# Mutating a minibinder against a putative Vibrio quinol monooxygenase

The target was a putative quinol monooxygenase from Vibrio, possibly a single domain of that protein. Its binding site was a mostly helical surface with adjoining loops, and the binder was a 94-residue helical minibinder.

Target sequence: MSNINIIATLHTSAFSKESVRTAMKTVESLSRLEDGCIKYDLYEISEEFKGLPSTGGDFLVIETWKDQESLDRHAKSEHFLNLVSKFNEEELKITVQIINKLK

Starting binder sequence: MKKKLSKKEANKKAEEMLGKLAEGVLKMGKMVEEGKKPEEAEEEYEEFIKNSHELYKFVLEQIAEEDKEMFKVKTEGLRVAFFALYDELLLQSQ

The site mixed hydrophobic target residues (F15, L30, F87) with polar ones (S19, T26, N82) and charged ones (E78, K86, E91). The starting binder met it mainly through helix 3, with support from helix 2. All structures and binding effects here were computed rather than measured, and could be mistaken. A script chose the mutations, and each variant was built on and compared with the baseline, the best design up to that point.

## 1. Y56→L

Y56, in binder helix 2, rested against target F15. In terms of predicted binding, Y56→L made the binder superior to the baseline, and the mutation was carried forward.

The leucine only grazed target E91. Binder E69 and V73 now met target F15, while binder T75 left it and binder E76 lost its packing against target E18. Removing the bulky ring may have let F15 settle differently against helix 3.

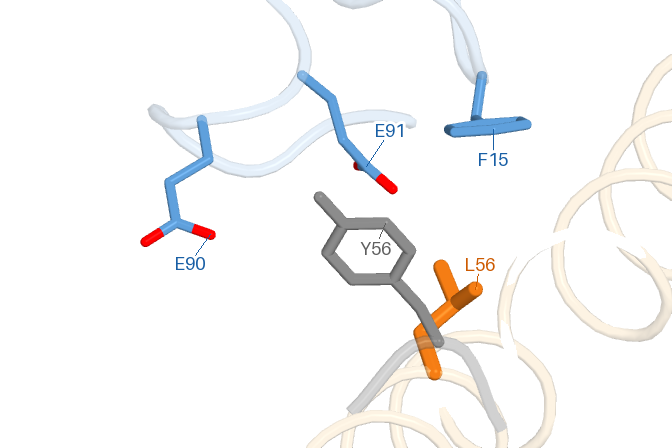
Y56→L with target F15, E90 and E91, showing the old side chain in gray, the new one in orange and target residues in blue. These views use one predicted model apiece and draw its polar contacts as dashes; some don't hold up in repeat predictions, and the text doesn't count them.

## 2. Y86→F

Y86, in binder helix 3, lightly brushed target N82 and K86. The Y86→F variant's computed affinity was lower than the baseline's, so tyrosine stayed.

The phenylalanine lay against target N82. Farther away, target F15 traded its contacts with binder E69 and V73 for binder L56. The mutation removed only a hydroxyl, which may have suited the polar surroundings of target N82.

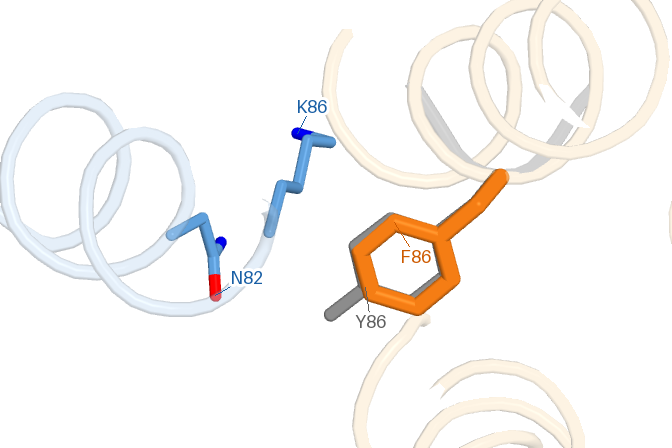
Y86→F beside target N82 and K86.

## 3. Q94→K

Q94, the binder's last residue, sat in a loop against target L30. The Q94→K variant's modelled binding was about on par with the baseline's, and it was not adopted.

The lysine kept the contact with target L30 and added a salt bridge to target E78. An ion pair at a flexible chain end may barely repay the cost of shedding water and ordering the side chain.

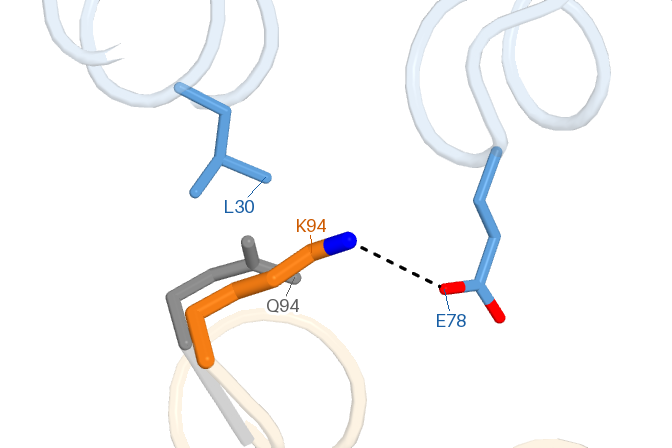
Q94→K with target L30 and E78.

## 4. E69→K

E69, in binder helix 3, leaned on target F15. E69→K was predicted to weaken binding, and the baseline stood.

The lysine still reached target F15, but the hydrogen bond between binder E76 and target S19 disappeared. Both side chains can lay methylene groups against a ring, so the reversed charge was a plausible cause.

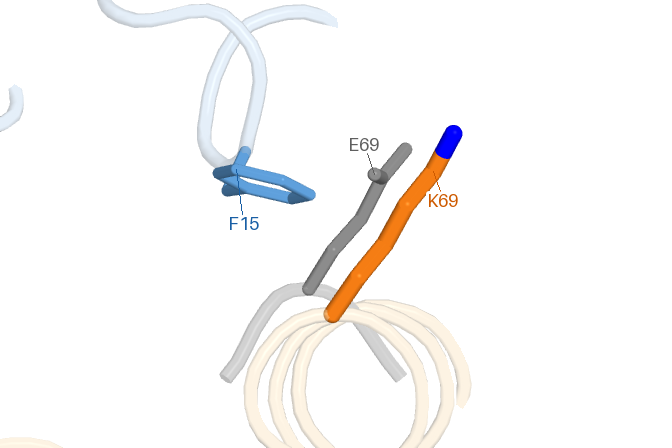
E69→K next to target F15.

## 5. E69→D

E69→D kept the negative charge but shortened the binder side chain that touched target F15. The expected effect was a looser hold on the target, and glutamate was retained.

The aspartate made no lasting target contact, and binder V73 also lost F15. Charge alone was apparently insufficient without the reach of glutamate's extra methylene.

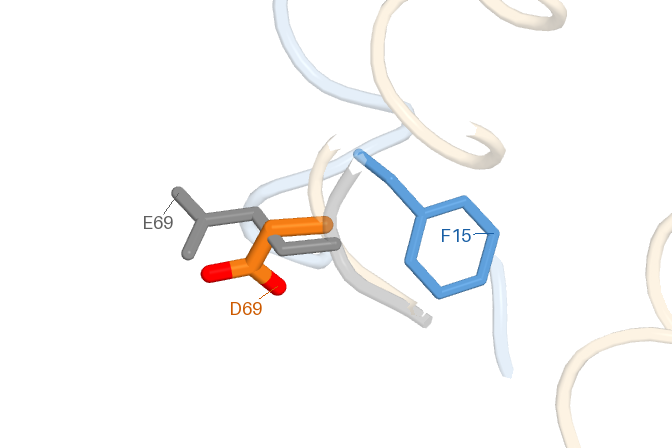
E69→D next to target F15.

## 6. Y86→D

Y86→D put a small acid in place of the binder ring that skimmed target N82 and K86. The predicted outcome was a large loss of affinity, and the variant was dropped.

No reliable bound arrangement emerged, so new contacts could not be assigned. Taken with the phenylalanine result, this suggested that the position benefited from both the ring and its hydroxyl.

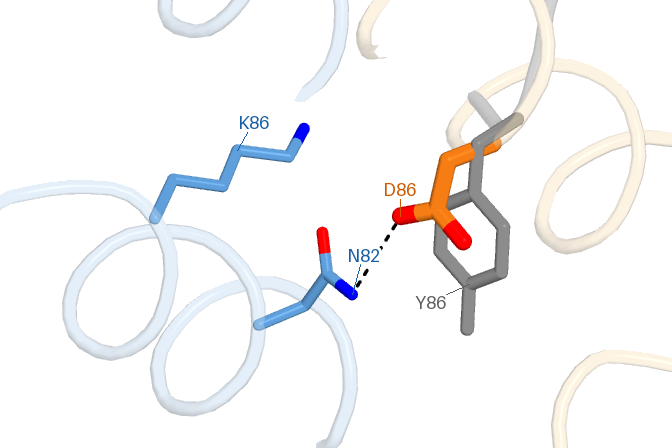
Y86→D with target N82 and K86.

## 7. Y45→M

Y45, in binder helix 2, hydrogen-bonded to target S85 and the backbone of target N82, and lay against target K86. By prediction, Y45→M made the binder far inferior to the baseline, which remained in place.

The variant could not be placed on the target with any certainty. Methionine could not reproduce the hydroxyl's hydrogen bonds, and its greasy chain may have been a poor match for this polar patch.

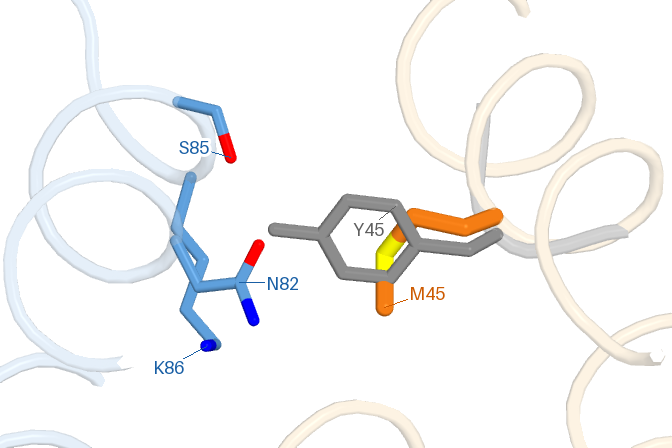
Y45→M laid onto the earlier design's pose, with target N82, S85 and K86.

## 8. R79→K

R79, in binder helix 3, formed a salt bridge with target E91. Compared with the baseline, the R79→K variant had a much lower predicted affinity, so arginine stayed.

Its binding geometry was unresolved. Since lysine kept the positive charge, the position probably depended on arginine's longer reach or its flat guanidinium group, which can engage both oxygens of a carboxylate.

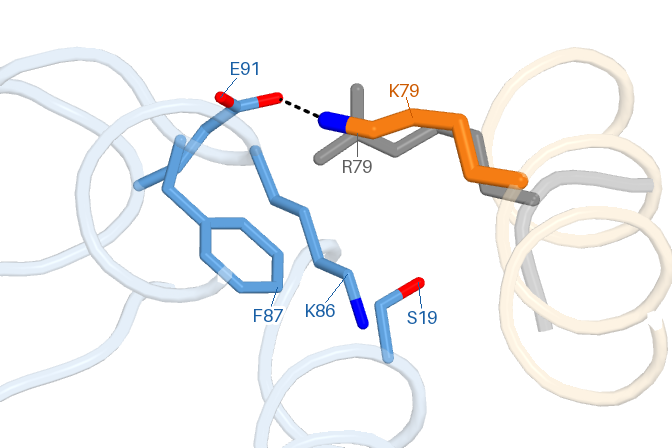
R79→K among target S19, K86, F87 and E91.

## 9. Y45→N

Y45→N put a short amide in place of the binder tyrosine that engaged target N82, S85 and K86. This variant's modelled binding was far stronger than the baseline's, and it became the new baseline, carrying Y56→L as well.

The asparagine made only glancing contact with target N82, but binder D87 gained a hydrogen bond to that residue. Tyrosine's own hydrogen bonds were therefore dispensable. A small polar side chain may have left N82 room to pair with helix 3, in a way that the longer, nonpolar methionine did not.

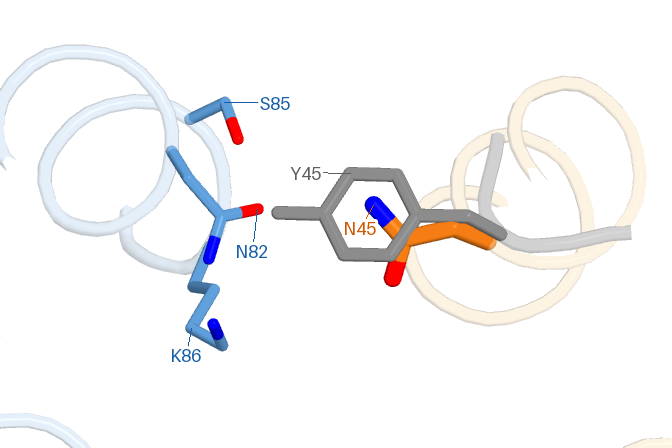
Y45→N with target N82, S85 and K86.

## 10. Q94→K

Binder Q94 still lay against target L30 in the baseline containing N45. Here Q94→K was computed to weaken binding greatly, and it was discarded.

No dependable complex was obtained. The same mutation had been roughly neutral in variant 3, and the contacts did not explain the difference.

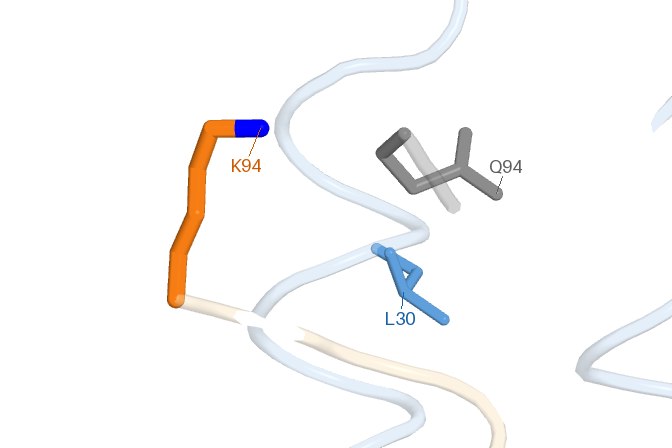
Q94→K laid onto the earlier design's pose, with target L30.

## 11. E69→K

E69→K reversed the charge of the binder residue resting on target F15, this time alongside N45. The modelled hold on the target became much looser, and the baseline was kept.

The binder's position was too uncertain for contacts to be read. The direction matched variant 4, consistent with a preference for glutamate here.

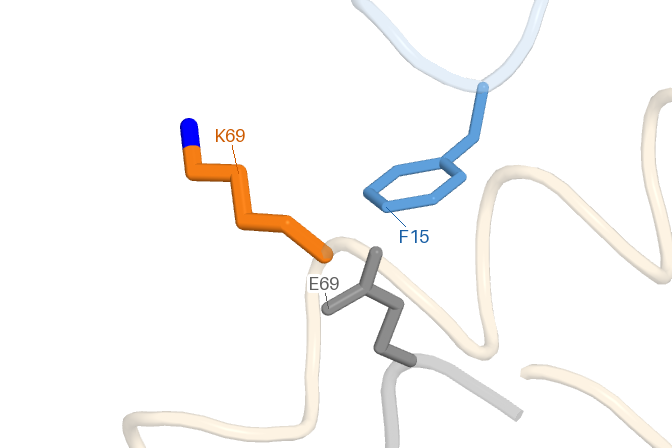
E69→K laid onto the earlier design's pose, with target F15.

## 12. R79→V

In this baseline, binder R79 lay against target F87 as well as pairing with target E91. For R79→V, the predicted outcome was a large loss of affinity, and the mutation was not kept.

The variant had no well-defined binding mode. Short, uncharged valine could not form the salt bridge and probably could not reach F87. As with lysine, the result pointed to a specific need for arginine.

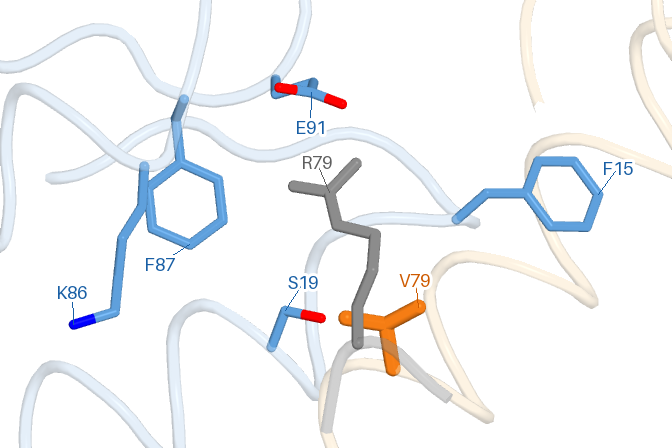
R79→V laid onto the earlier design's pose, with target F15, S19, K86, F87 and E91.

## 13. Y86→F

Binder Y86 now sat against target N82. In terms of computed binding, Y86→F left the binder far inferior to the baseline, so tyrosine was retained.

No trustworthy placement was found. The result again implicated the hydroxyl, although the baseline showed no hydrogen bond from it to the target that would explain so large an effect.

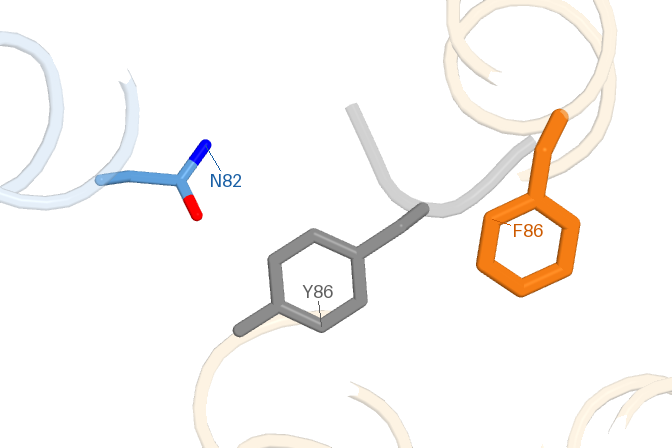
Y86→F laid onto the earlier design's pose, with target N82.

## 14. E43→K

E43, in binder helix 2, had no persistent contact with the target. The E43→K variant's predicted affinity was higher than the baseline's, and the mutation joined Y45→N and Y56→L in the new baseline.

The lysine made no persistent contact either, so the interface did not explain the gain. In this glutamate-rich stretch of the binder, a positive charge might have steadied the helix or improved long-range electrostatics.

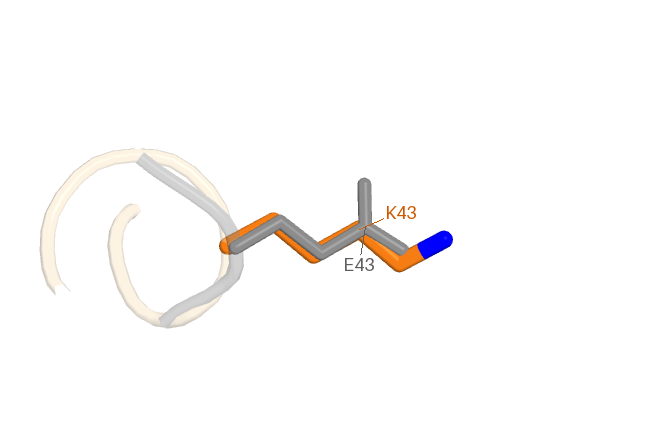
E43→K, with no target residue close enough to be drawn.

## 15. Q94→K

In the baseline containing K43, binder Q94 touched target L30 and L33. The Q94→K variant's expected binding was roughly level with the baseline's, and glutamine stayed.

The lysine kept target L30 but not L33, and the salt bridge of variant 3 did not reappear. Contact with L33 seemed to matter little, and lysine had offered no advantage in any of these backgrounds.

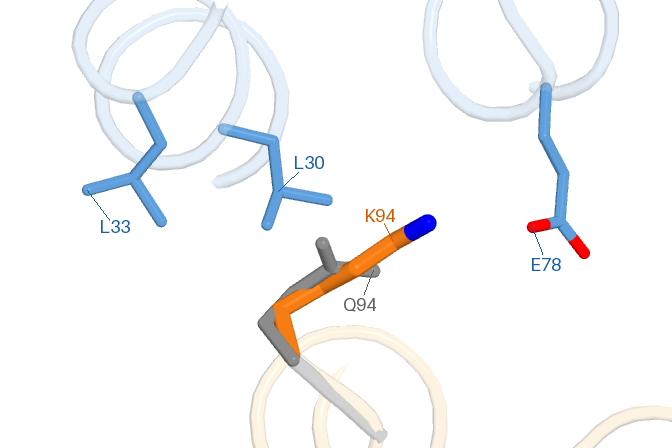
Q94→K with target L30, L33 and E78.

## 16. D87→Y

D87, in binder helix 3, nestled against target T26, hydrogen-bonded to target T26 and N82, and formed a salt bridge with target K86. D87→Y was predicted to weaken binding sharply and was set aside.

The bound structure could not be established. Tyrosine removed the charge and probably crowded a spot where a compact carboxylate had linked polar groups on the target's helices.

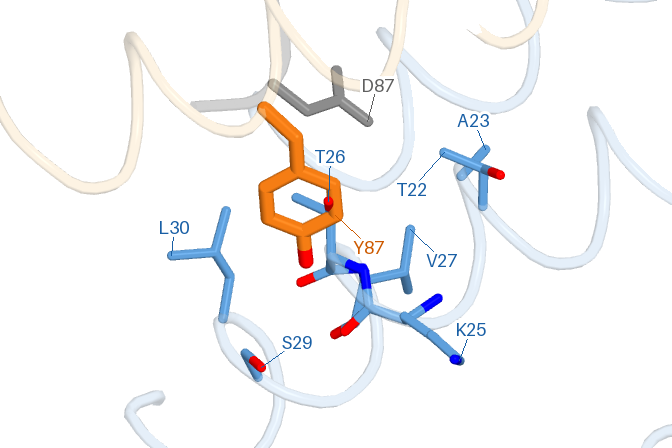
D87→Y laid onto the earlier design's pose, with target residues including T22, A23, T26 and L30.

## 17. E69→K

Binder E69 still rested on target F15 when E69→K was made alongside K43. The computed effect was a looser hold on the target, and the baseline was unchanged.

The lysine also touched F15, so the contacts did not account for the loss. Its recurrence across backgrounds suggested that the charge mattered in addition to the packing.

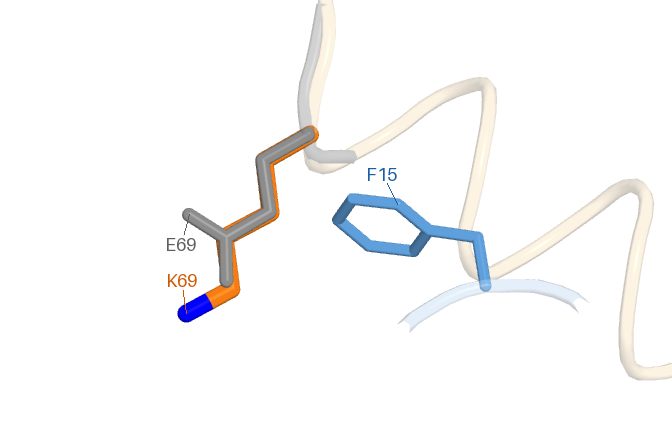
E69→K beside target F15.

## The best design

The best design was variant 14, which carried E43→K, Y45→N and Y56→L. It was predicted to bind far better than the starting binder, and its interface was modelled with confidence. None of the mutated residues was a steady target contact in that complex, suggesting that they helped indirectly.

Final binder sequence: MKKKLSKKEANKKAEEMLGKLAEGVLKMGKMVEEGKKPEEAEKENEEFIKNSHELLKFVLEQIAEEDKEMFKVKTEGLRVAFFALYDELLLQSQ

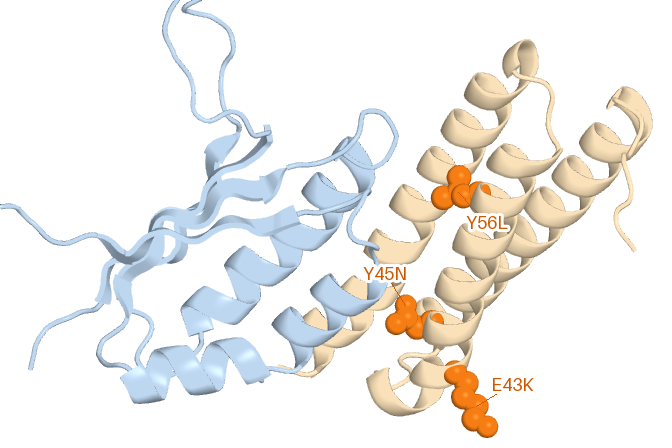
The whole final complex, with the target in pale blue, the binder in pale orange and the side chains that differ from the start as orange spheres.

## What this target wants from a binder

The predictions favored an interface carried by binder helix 3. At one end, binder E69, K72, V73 and E76 gathered around target F15, with E76 also hydrogen-bonding to target S19 and the backbone of target E18 and S19. Binder position 69 did best with glutamate, apparently for both its length and its charge.

In the middle, the predictions favored arginine at binder position 79, against target F87 and E91, and a compact acid at binder position 87, joining target T26, N82 and K86. Tyrosine was preferred at binder position 86, beside target N82. Binder F83 lay against target S19, K86 and F87, while binder L90 and L91 covered target E78, N82, T26 and L30. From helix 2, binder I49 met target K86 and binder H53 met target F87 and E91. These last five binder residues were never mutated, so their importance rested on the modelled structure alone.

Elsewhere in binder helix 2, the predictions favored a small polar residue at 45, leucine over tyrosine at 56, and lysine over glutamate at 43. They argued against methionine at 45, shortening E69 or reversing its charge, replacing R79 even with lysine, stripping Y86 of its hydroxyl or ring, and putting a bulky aromatic at 87. Lysine at the binder's terminus was at best neutral for predicted binding, even when it formed a new salt bridge.